Side-chain substitutions in a nanobody directed against VacJ

The site on the bacterial protein VacJ posed a mixed chemical problem: a binder had to satisfy clustered carboxylates, exposed backbone and patches of nonpolar surface at once. Nothing was tested at the bench, and all structures and effects on binding were computed.

Target sequence: MLNRSALILRYKEPAVRWINKADPNPDGPAITLDDVNEERTVYLIDEEVADTPEQLRKWVKANFRPLFESELGGWYVDPDLWPRKLTLKLFDEWFTVECHTMIFDTVGGPIEDDEI

Starting nanobody: QVQLQESGGGLVQAGGSLRLSCAVSGSTSRIRFNGWYRQAPGKQREFVASISRRGRINYRDSVKGRFTISRDNAKNTVYLQMNSLKPEDTAVYYCNAIKLGGNLFAPDYDYWGQGTQVTVSS

Predicted structure:
């Protein structure tokens, strides 16, 4: 068993509305809830963080901003297109936090950053 | 590592068109953005256009409606179609890629091509 848990953000309707409204080139088809949830970033966190829902929530309260910025930056590189103030309330309105503890490595060997 | 090689620059008269290509090679998974920047002599490098991994496109205001960024994943190539060129578009154009690292709290990796000269004459 890996000494990590997986945190995934499931998008909610307010986040989808922002994706479409912030688009500086609005002549394409609108992005749907299904589109955004088709592929999500997996954030590895310490296994202890996922021990209880209370510990997970405490970690999210302390760390939501980097997660939020990572998601926003994946859609629009220009921060001027982002919400002006990234608050925990806004984060909770835009995302459901999913956490998974049963992680198996089917490859084996070291997990590496391929840029190092 | 990611390698970028631009091509398609040249001399063109005002009102003309050019298509720039950027061949992308190396470990290209997890590229977050591909983009084009330009630098005129004596000026700072400036953003021109970007396309995200998820297909969202952004342009500098002064090129909107004239320039089109696109990506052909089968060829690992990013394009900049430049129409209605003006002398003010004269610059060295650079292809750019931003690749995610494995640590969210560290900066992403930022890669640049060598540049291709675009010269627009009156």
């Amino acid at each position: 068993m890996l000494n990590r848990s997986a945190l995934i953000l499931r998008y909610k309707e307010p986040a989808v509305r922002w994706i479409n409204k912030a688009d500086p080139n609005p002549d394409g088809p609108a992005i749907t809830l299904d589109d955004v949830n088709e592929e999500r970033t997996v954030y590895l966190i310490d296994e202890e963080v996922a021990d209880t829902p209370e510990q997970l929530r405490k970690w999210v309260k302390a760390n939501f901003r980097p997660l939020f910025e990572s998601e926003l930056g994946g859609w629009y590189v220009d921060p001027d297109l982002w919400p002006r103030k990234l608050t925990l309330k806004l984060f909770d309105e835009w995302f459901t936090v999913e956490c998974h503890t049963m992680i198996f490595d089917t490859v084996g060997g070291p997990i590496e950053d391929d840029e190092i | 590592q990611v390698q970028l090689q631009e091509s398609g620059g040249g001399l063109v008269q005002a009102g003309g068109s050019l298509r720039l290509s950027c061949a992308v090679s190396g470990s290209t998974s997890r590229i977050r953005f591909n983009g084009w920047y330009r630098q005129a002599p004596g000026k700072q490098r400036e953003f021109v256009a970007s396309i995200s991994r998820r297909g969202r496109i952004n342009y500098r205001d002064s090129v909107k409606g004239r320039f089109t960024i696109s990506r052909d994943n089968a060829k690992n190539t990013v394009y900049l179609q430049m129409n209605s060129l003006k002398p003010e578009d004269t610059a060295v154009y650079y292809c750019n890629a931003i690749k995610l690292g494995g640590n969210l709290f560290a900066p992403d990796y930022d890669y640049w091509g060598q540049g291709t000269q675009v010269t627009v004459s009156s």

Numbering ran sequentially along each chain, without an antibody scheme, and residues belong to the binder unless marked as the target's. In the starting model, Arg30 and Lys99 paired with the acidic target stretch Asp113 to Glu115, Phe33 lay across target Gly73 to Val77, and Leu104 and Phe105 met target Pro66. In each round, a script altered the best design so far, termed the parent sequence.

In round 1, predicted binding shrank sharply for the p.Arg56Lys/p.Leu104Tyr variant. Arg56 in CDR2 had formed a salt bridge with target Asp23 and rested against target Ile31, Trp75 and Tyr76, while Leu104 in CDR3 had touched target Tyr43 and Pro66. Lysine kept the charge but lacked the flat guanidinium that suits aromatic neighbours. The variant could not be placed reliably, so the cause remained uncertain.

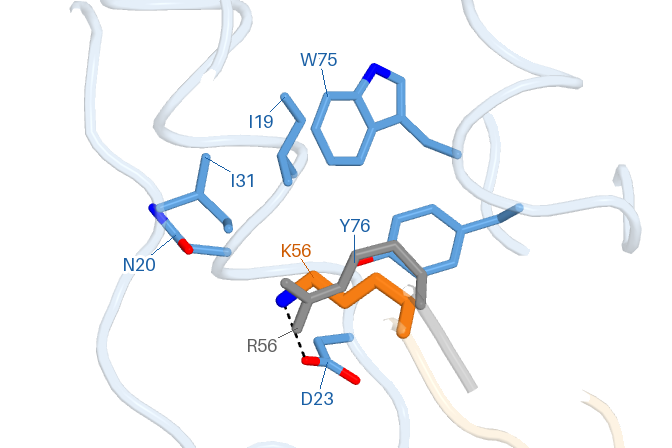
The p.Arg56Lys substitution, with the old side chain gray, the new one orange, and target residues including Asp23, Trp75 and Tyr76 blue. In every panel, a dashed line is a polar contact in that particular model; the text follows the consensus of the predictions, so the two can differ.

With p.Ser27Asn/p.Arg56Asn in place in round 2, the binder was predicted to fall far below the parent sequence. Ser27 had only grazed target Asp114 and Glu115. No dependable pose emerged, but short, neutral Asn56 could not have preserved the salt bridge to target Asp23, a plausible cost.

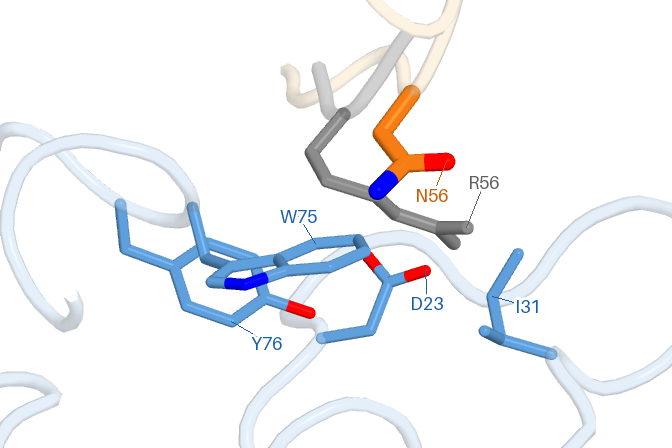
The p.Arg56Asn substitution beside target Asp23, Ile31, Trp75 and Tyr76.

In round 3, the p.Ser50Tyr/p.Phe105Leu variant lost much of its predicted affinity. Ser50 had lightly touched target Val77, and Phe105 had leaned on target Pro66. Crowding at position 50 or loss of the ring against proline might have been responsible, although the new geometry was unresolved.

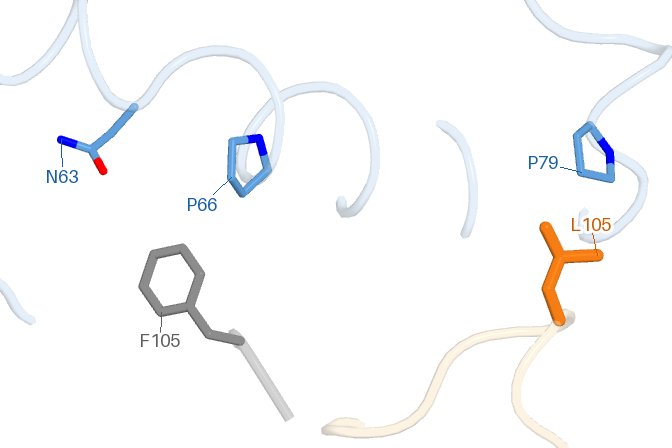
The p.Phe105Leu substitution, overlaid on the parent pose, near target Asn63 and Pro66.

In round 4, computed binding after p.Tyr59Gln/p.Tyr111Asp was greatly reduced. Tyr59 had rested on target Asn25, and Tyr111 had hydrogen-bonded to target Glu115. The variant had no trustworthy pose, but an aspartate facing that glutamate would probably have been repelled.

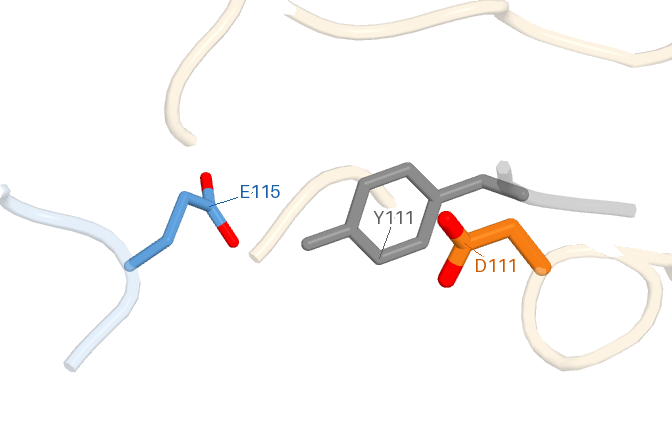
The p.Tyr111Asp substitution, overlaid on the parent pose, near target Glu115.

The predicted outcome of p.Ser50Ile/p.Leu104Tyr in round 5 was a large loss of binding. Both side chains grew, one beside target Val77 and the other against target Tyr43 and Pro66, and their new contacts could not be assigned. Tyr104 had now accompanied two losses, though never alone.

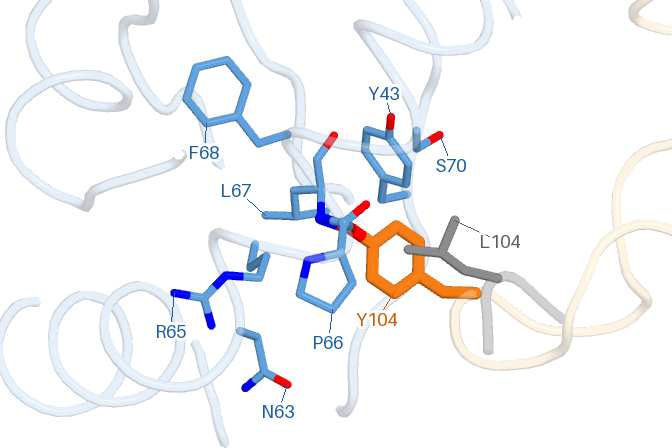
The p.Leu104Tyr substitution among target Tyr43, Pro66, Leu67 and Ser70.

For p.Arg30Lys/p.Arg32Lys/p.Ser52Asp in round 6, modelled binding strength fell steeply. In CDR1, Arg30 had paired with target Asp114 and Arg32 had hydrogen-bonded to target Ser70, while Ser52 in CDR2 had skimmed target Gly74 and Trp75. Without a reliable structure, lysine's shorter reach and the cost of burying aspartate were both possible explanations.

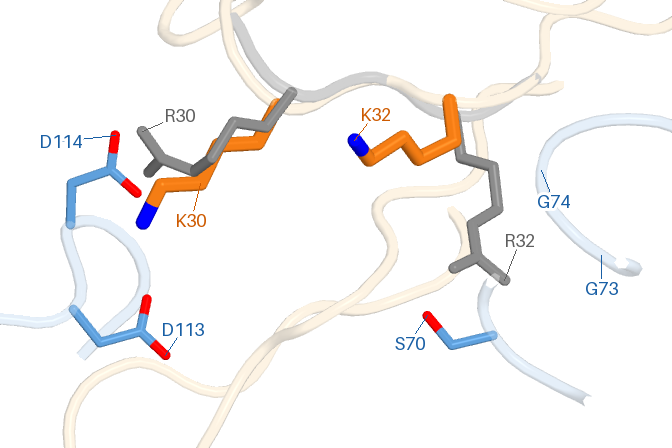
The p.Arg30Lys/p.Arg32Lys substitutions, overlaid on the parent pose, near target Ser70, Gly73 and Asp114.

With p.Tyr59Glu/p.Phe105Tyr in round 7, the binder was expected to trail the parent sequence by a wide margin. A carboxylate replaced the ring on target Asn25, and the ring on target Pro66 acquired a hydroxyl. Added polarity may have suited these contacts poorly, but the pose was too uncertain to tell.

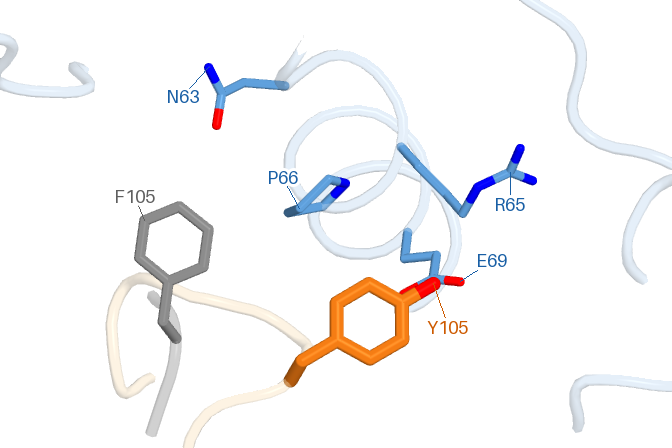
The p.Phe105Tyr substitution, overlaid on the parent pose, near target Pro66 and Glu69.

In round 8, the p.Arg54Ser/p.Tyr109Leu variant lost predicted affinity. Arg54 had lain against target Trp75, and Tyr109 had hydrogen-bonded to target Asp113 while touching target Glu115. Serine offered less packing surface and leucine no hydroxyl, though no firm pose showed which mattered.

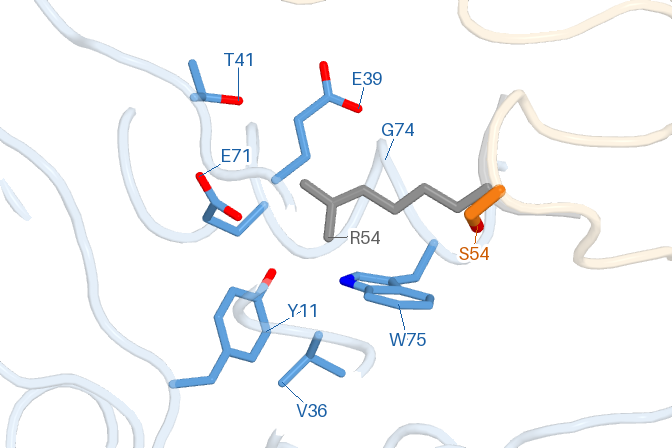
The p.Arg54Ser substitution, overlaid on the parent pose, near target Glu39, Gly74 and Trp75.

In round 9, modelled binding after p.Ser52Arg/p.Leu104Gly was much weaker. Glycine removed the side chain that had met target Tyr43 and Pro66, and arginine may have been too large beside target Gly74 and Trp75. The variant's placement was unsettled, and the starting nanobody remained the parent sequence.

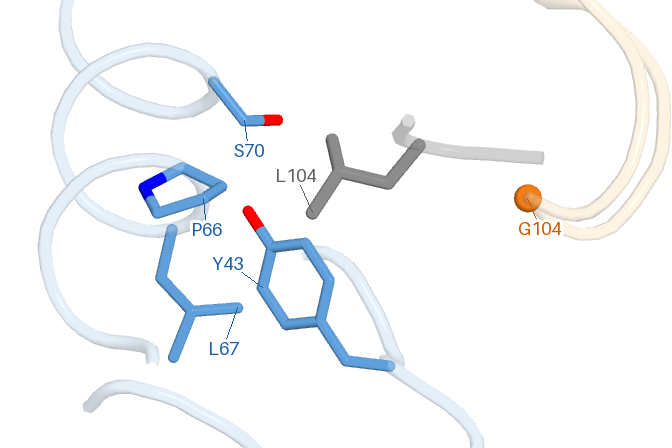
The p.Leu104Gly substitution, overlaid on the parent pose, near target Tyr43, Pro66 and Leu67.

The predicted outcome of p.Arg54His/p.Asn58Glu in round 10 was a gain in binding. His54 retained the contact with target Trp75. Whereas Asn58 had touched target Pro24, Glu58 lay against target Tyr76, Val77 and Leu81 and hydrogen-bonded to the backbone of target Val77 and Asp78. Carboxylates readily accept bonds from backbone amides, which may have outweighed the nearby negative charge of target Asp78. Neither substitution was tested alone, and both were carried forward.

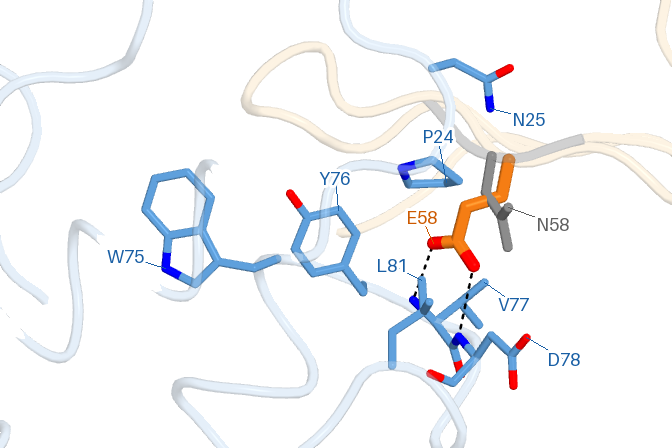
The p.Asn58Glu substitution beside target Pro24, Val77, Asp78 and Leu81.

For p.Ser52Leu/p.Tyr59Phe/p.Tyr111Phe in round 11, predicted binding dropped markedly. Phe59 kept a ring for target Asn25, but Phe111 lacked the hydroxyl for bonding to target Glu115, and Leu52 added bulk near target Gly74 and Trp75. Any of these might have contributed, since the complex was poorly defined.

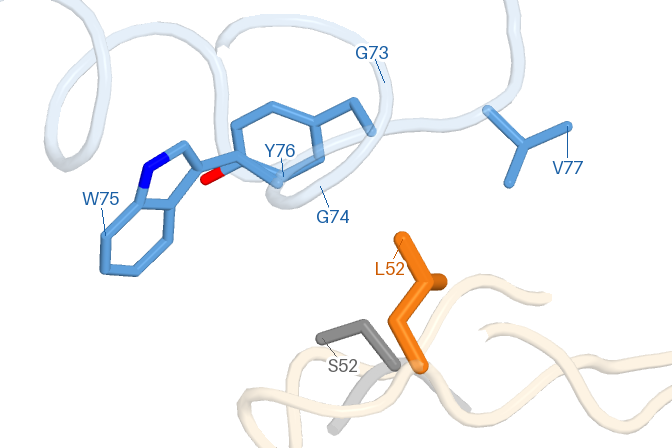
The p.Ser52Leu substitution beside target Gly73 to Val77.

With p.Arg32Gln/p.Ile98Val in place in round 12, the binder was predicted to outbind the parent sequence. Gln32 exchanged arginine's hydrogen bonds to target Ser70 for one to the backbone of target Gly73, and rested on target Gly74. A neutral amide apparently sufficed against this helical backbone. Ile98 had brushed target Val77, whereas Val98 made no lasting contact, and Phe33 lost touch with target Trp75. Both substitutions were kept.

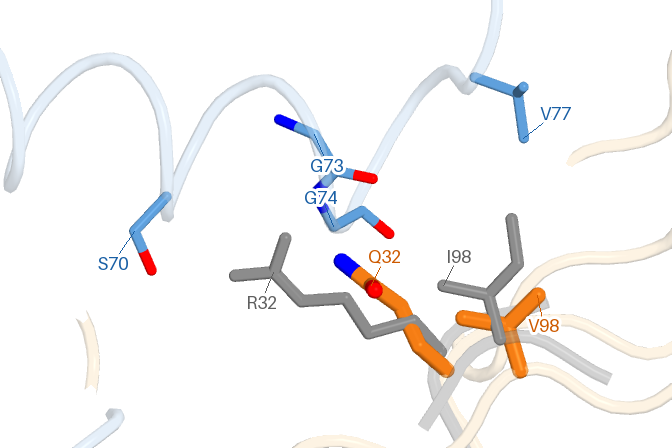
The p.Arg32Gln/p.Ile98Val substitutions near target Ser70, Gly73, Gly74 and Val77.

In round 13, the p.Gln32Arg/p.His54Arg/p.Glu58Asn variant lost a great deal of computed affinity. These reversions removed the side chains bonded to the backbone of target Gly73, Val77 and Asp78, and left no credible pose. Only Val98 distinguished this variant from the start, suggesting that valine alone did not account for the earlier gains.

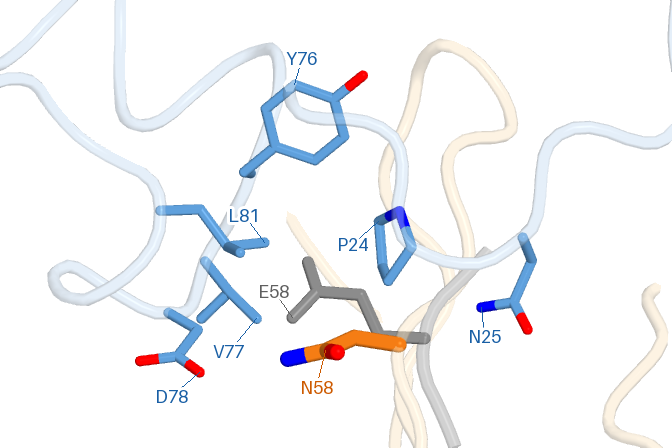
The p.Glu58Asn substitution beside target Pro24, Val77, Asp78 and Leu81.

In round 14, predicted binding after p.Phe33Tyr/p.Ile57Thr/p.Gly101Ser was greatly improved. Ser101 hydrogen-bonded to target Asp113, which glycine had scarcely reached. Tyr33 kept the contact with target Val77 but gave up target Gly73 and Tyr76, and Thr57 preserved a bond from its backbone to target Asn25. Elsewhere, Arg30 added a salt bridge to target Asp113, and Gln32 shifted its packing from target Gly74 to Gly73 while bonding to the backbone of target Ser70. Fuller pairing of the acidic stretch was a plausible reason, although no substitution was isolated. All three entered the parent sequence.

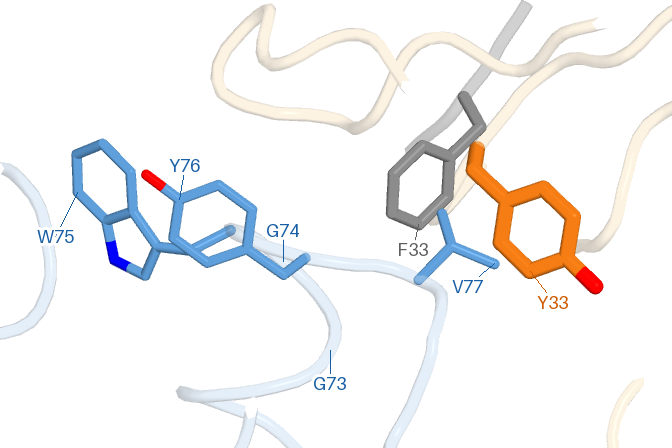
The p.Phe33Tyr substitution beside target Gly73 to Val77.

The computed outcome of p.Lys99Leu/p.Tyr109Asp in round 15 was a loss of binding. Leu99 forfeited lysine's salt bridges to target Asp114 and Glu115, and Asp109 set a like charge beside target Glu115, where the ring had rested. Ser101 also lost its bond to target Asp113. Poorer charge complementarity probably outweighed a new contact between Glu58 and target Asp78.

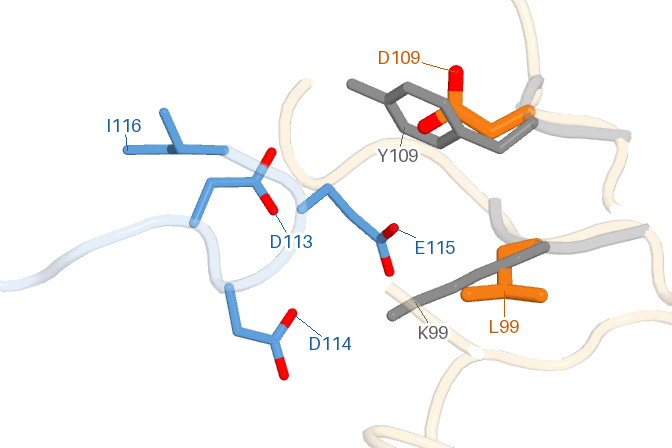
The p.Lys99Leu/p.Tyr109Asp substitutions beside target Asp113 to Ile116.

For p.Arg30Lys/p.Ser52Trp in round 16, predicted binding shrank severely. Arg30 had bridged target Asp113 and Asp114, but Lys30 held no stable contact. Ser52, by then hydrogen-bonded to the backbone of target Gly74 and Trp75, gave way to an indole lying on target Gly74 and Val77. Ser27 and Gln32 lost their bonds to target Asp114 and Ser70, respectively. New packing by Arg56 on target Asp23 and Tyr109 on target Asp113 apparently did not compensate.

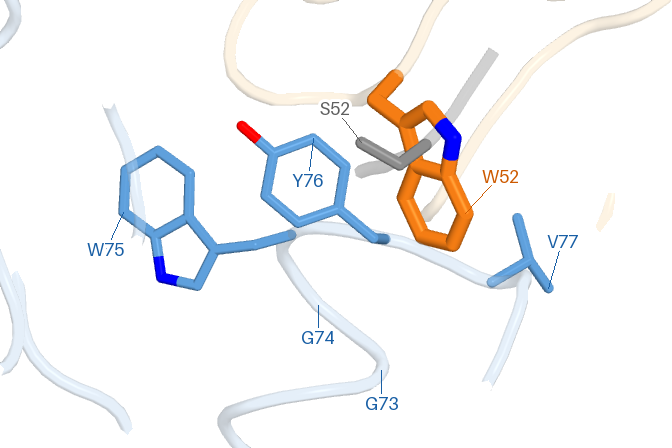
The p.Ser52Trp substitution beside target Gly73 to Val77.

The best design was that of round 14, carrying p.Arg32Gln/p.Phe33Tyr/p.Arg54His/p.Ile57Thr/p.Asn58Glu/p.Ile98Val/p.Gly101Ser. It was predicted to bind far better than the start, through a confidently modelled interface.

Final sequence: QVQLQESGGGLVQAGGSLRLSCAVSGSTSRIQYNGWYRQAPGKQREFVASISRHGRTEYRDSVKGRFTISRDNAKNTVYLQMNSLKPEDTAVYYCNAVKLSGNLFAPDYDYWGQGTQVTVSS

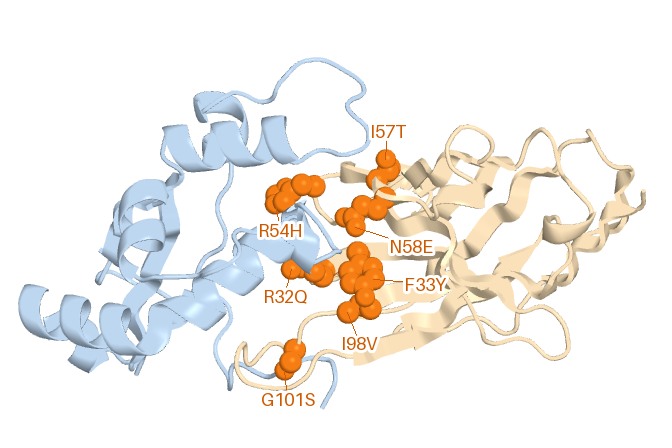
The final complex, with VacJ pale blue, the binder pale orange, and side chains differing from the start as orange spheres.

Overall, the predictions favored cations and hydroxyl donors facing target Asp113 to Glu115, supplied by Arg30, Lys99, Ser27, Ser101 and Tyr111, with the Tyr109 ring alongside. Along target Ser70 to Asp78, they favored side chains able to bond to backbone (Gln32, a small Ser52 and Glu58), flanked by rings at positions 33 and 54. Arg56 and Tyr59 engaged target Asp23 and Asn25, while nonpolar Leu104 and Phe105 covered target Pro66. With the caveat that substitutions were always combined, the predictions disfavored acidic residues at positions 109 and 111, larger side chains at 50 and 52, lysine in place of Arg30 or Arg56, and replacement of Tyr59, Lys99, Leu104 or Phe105.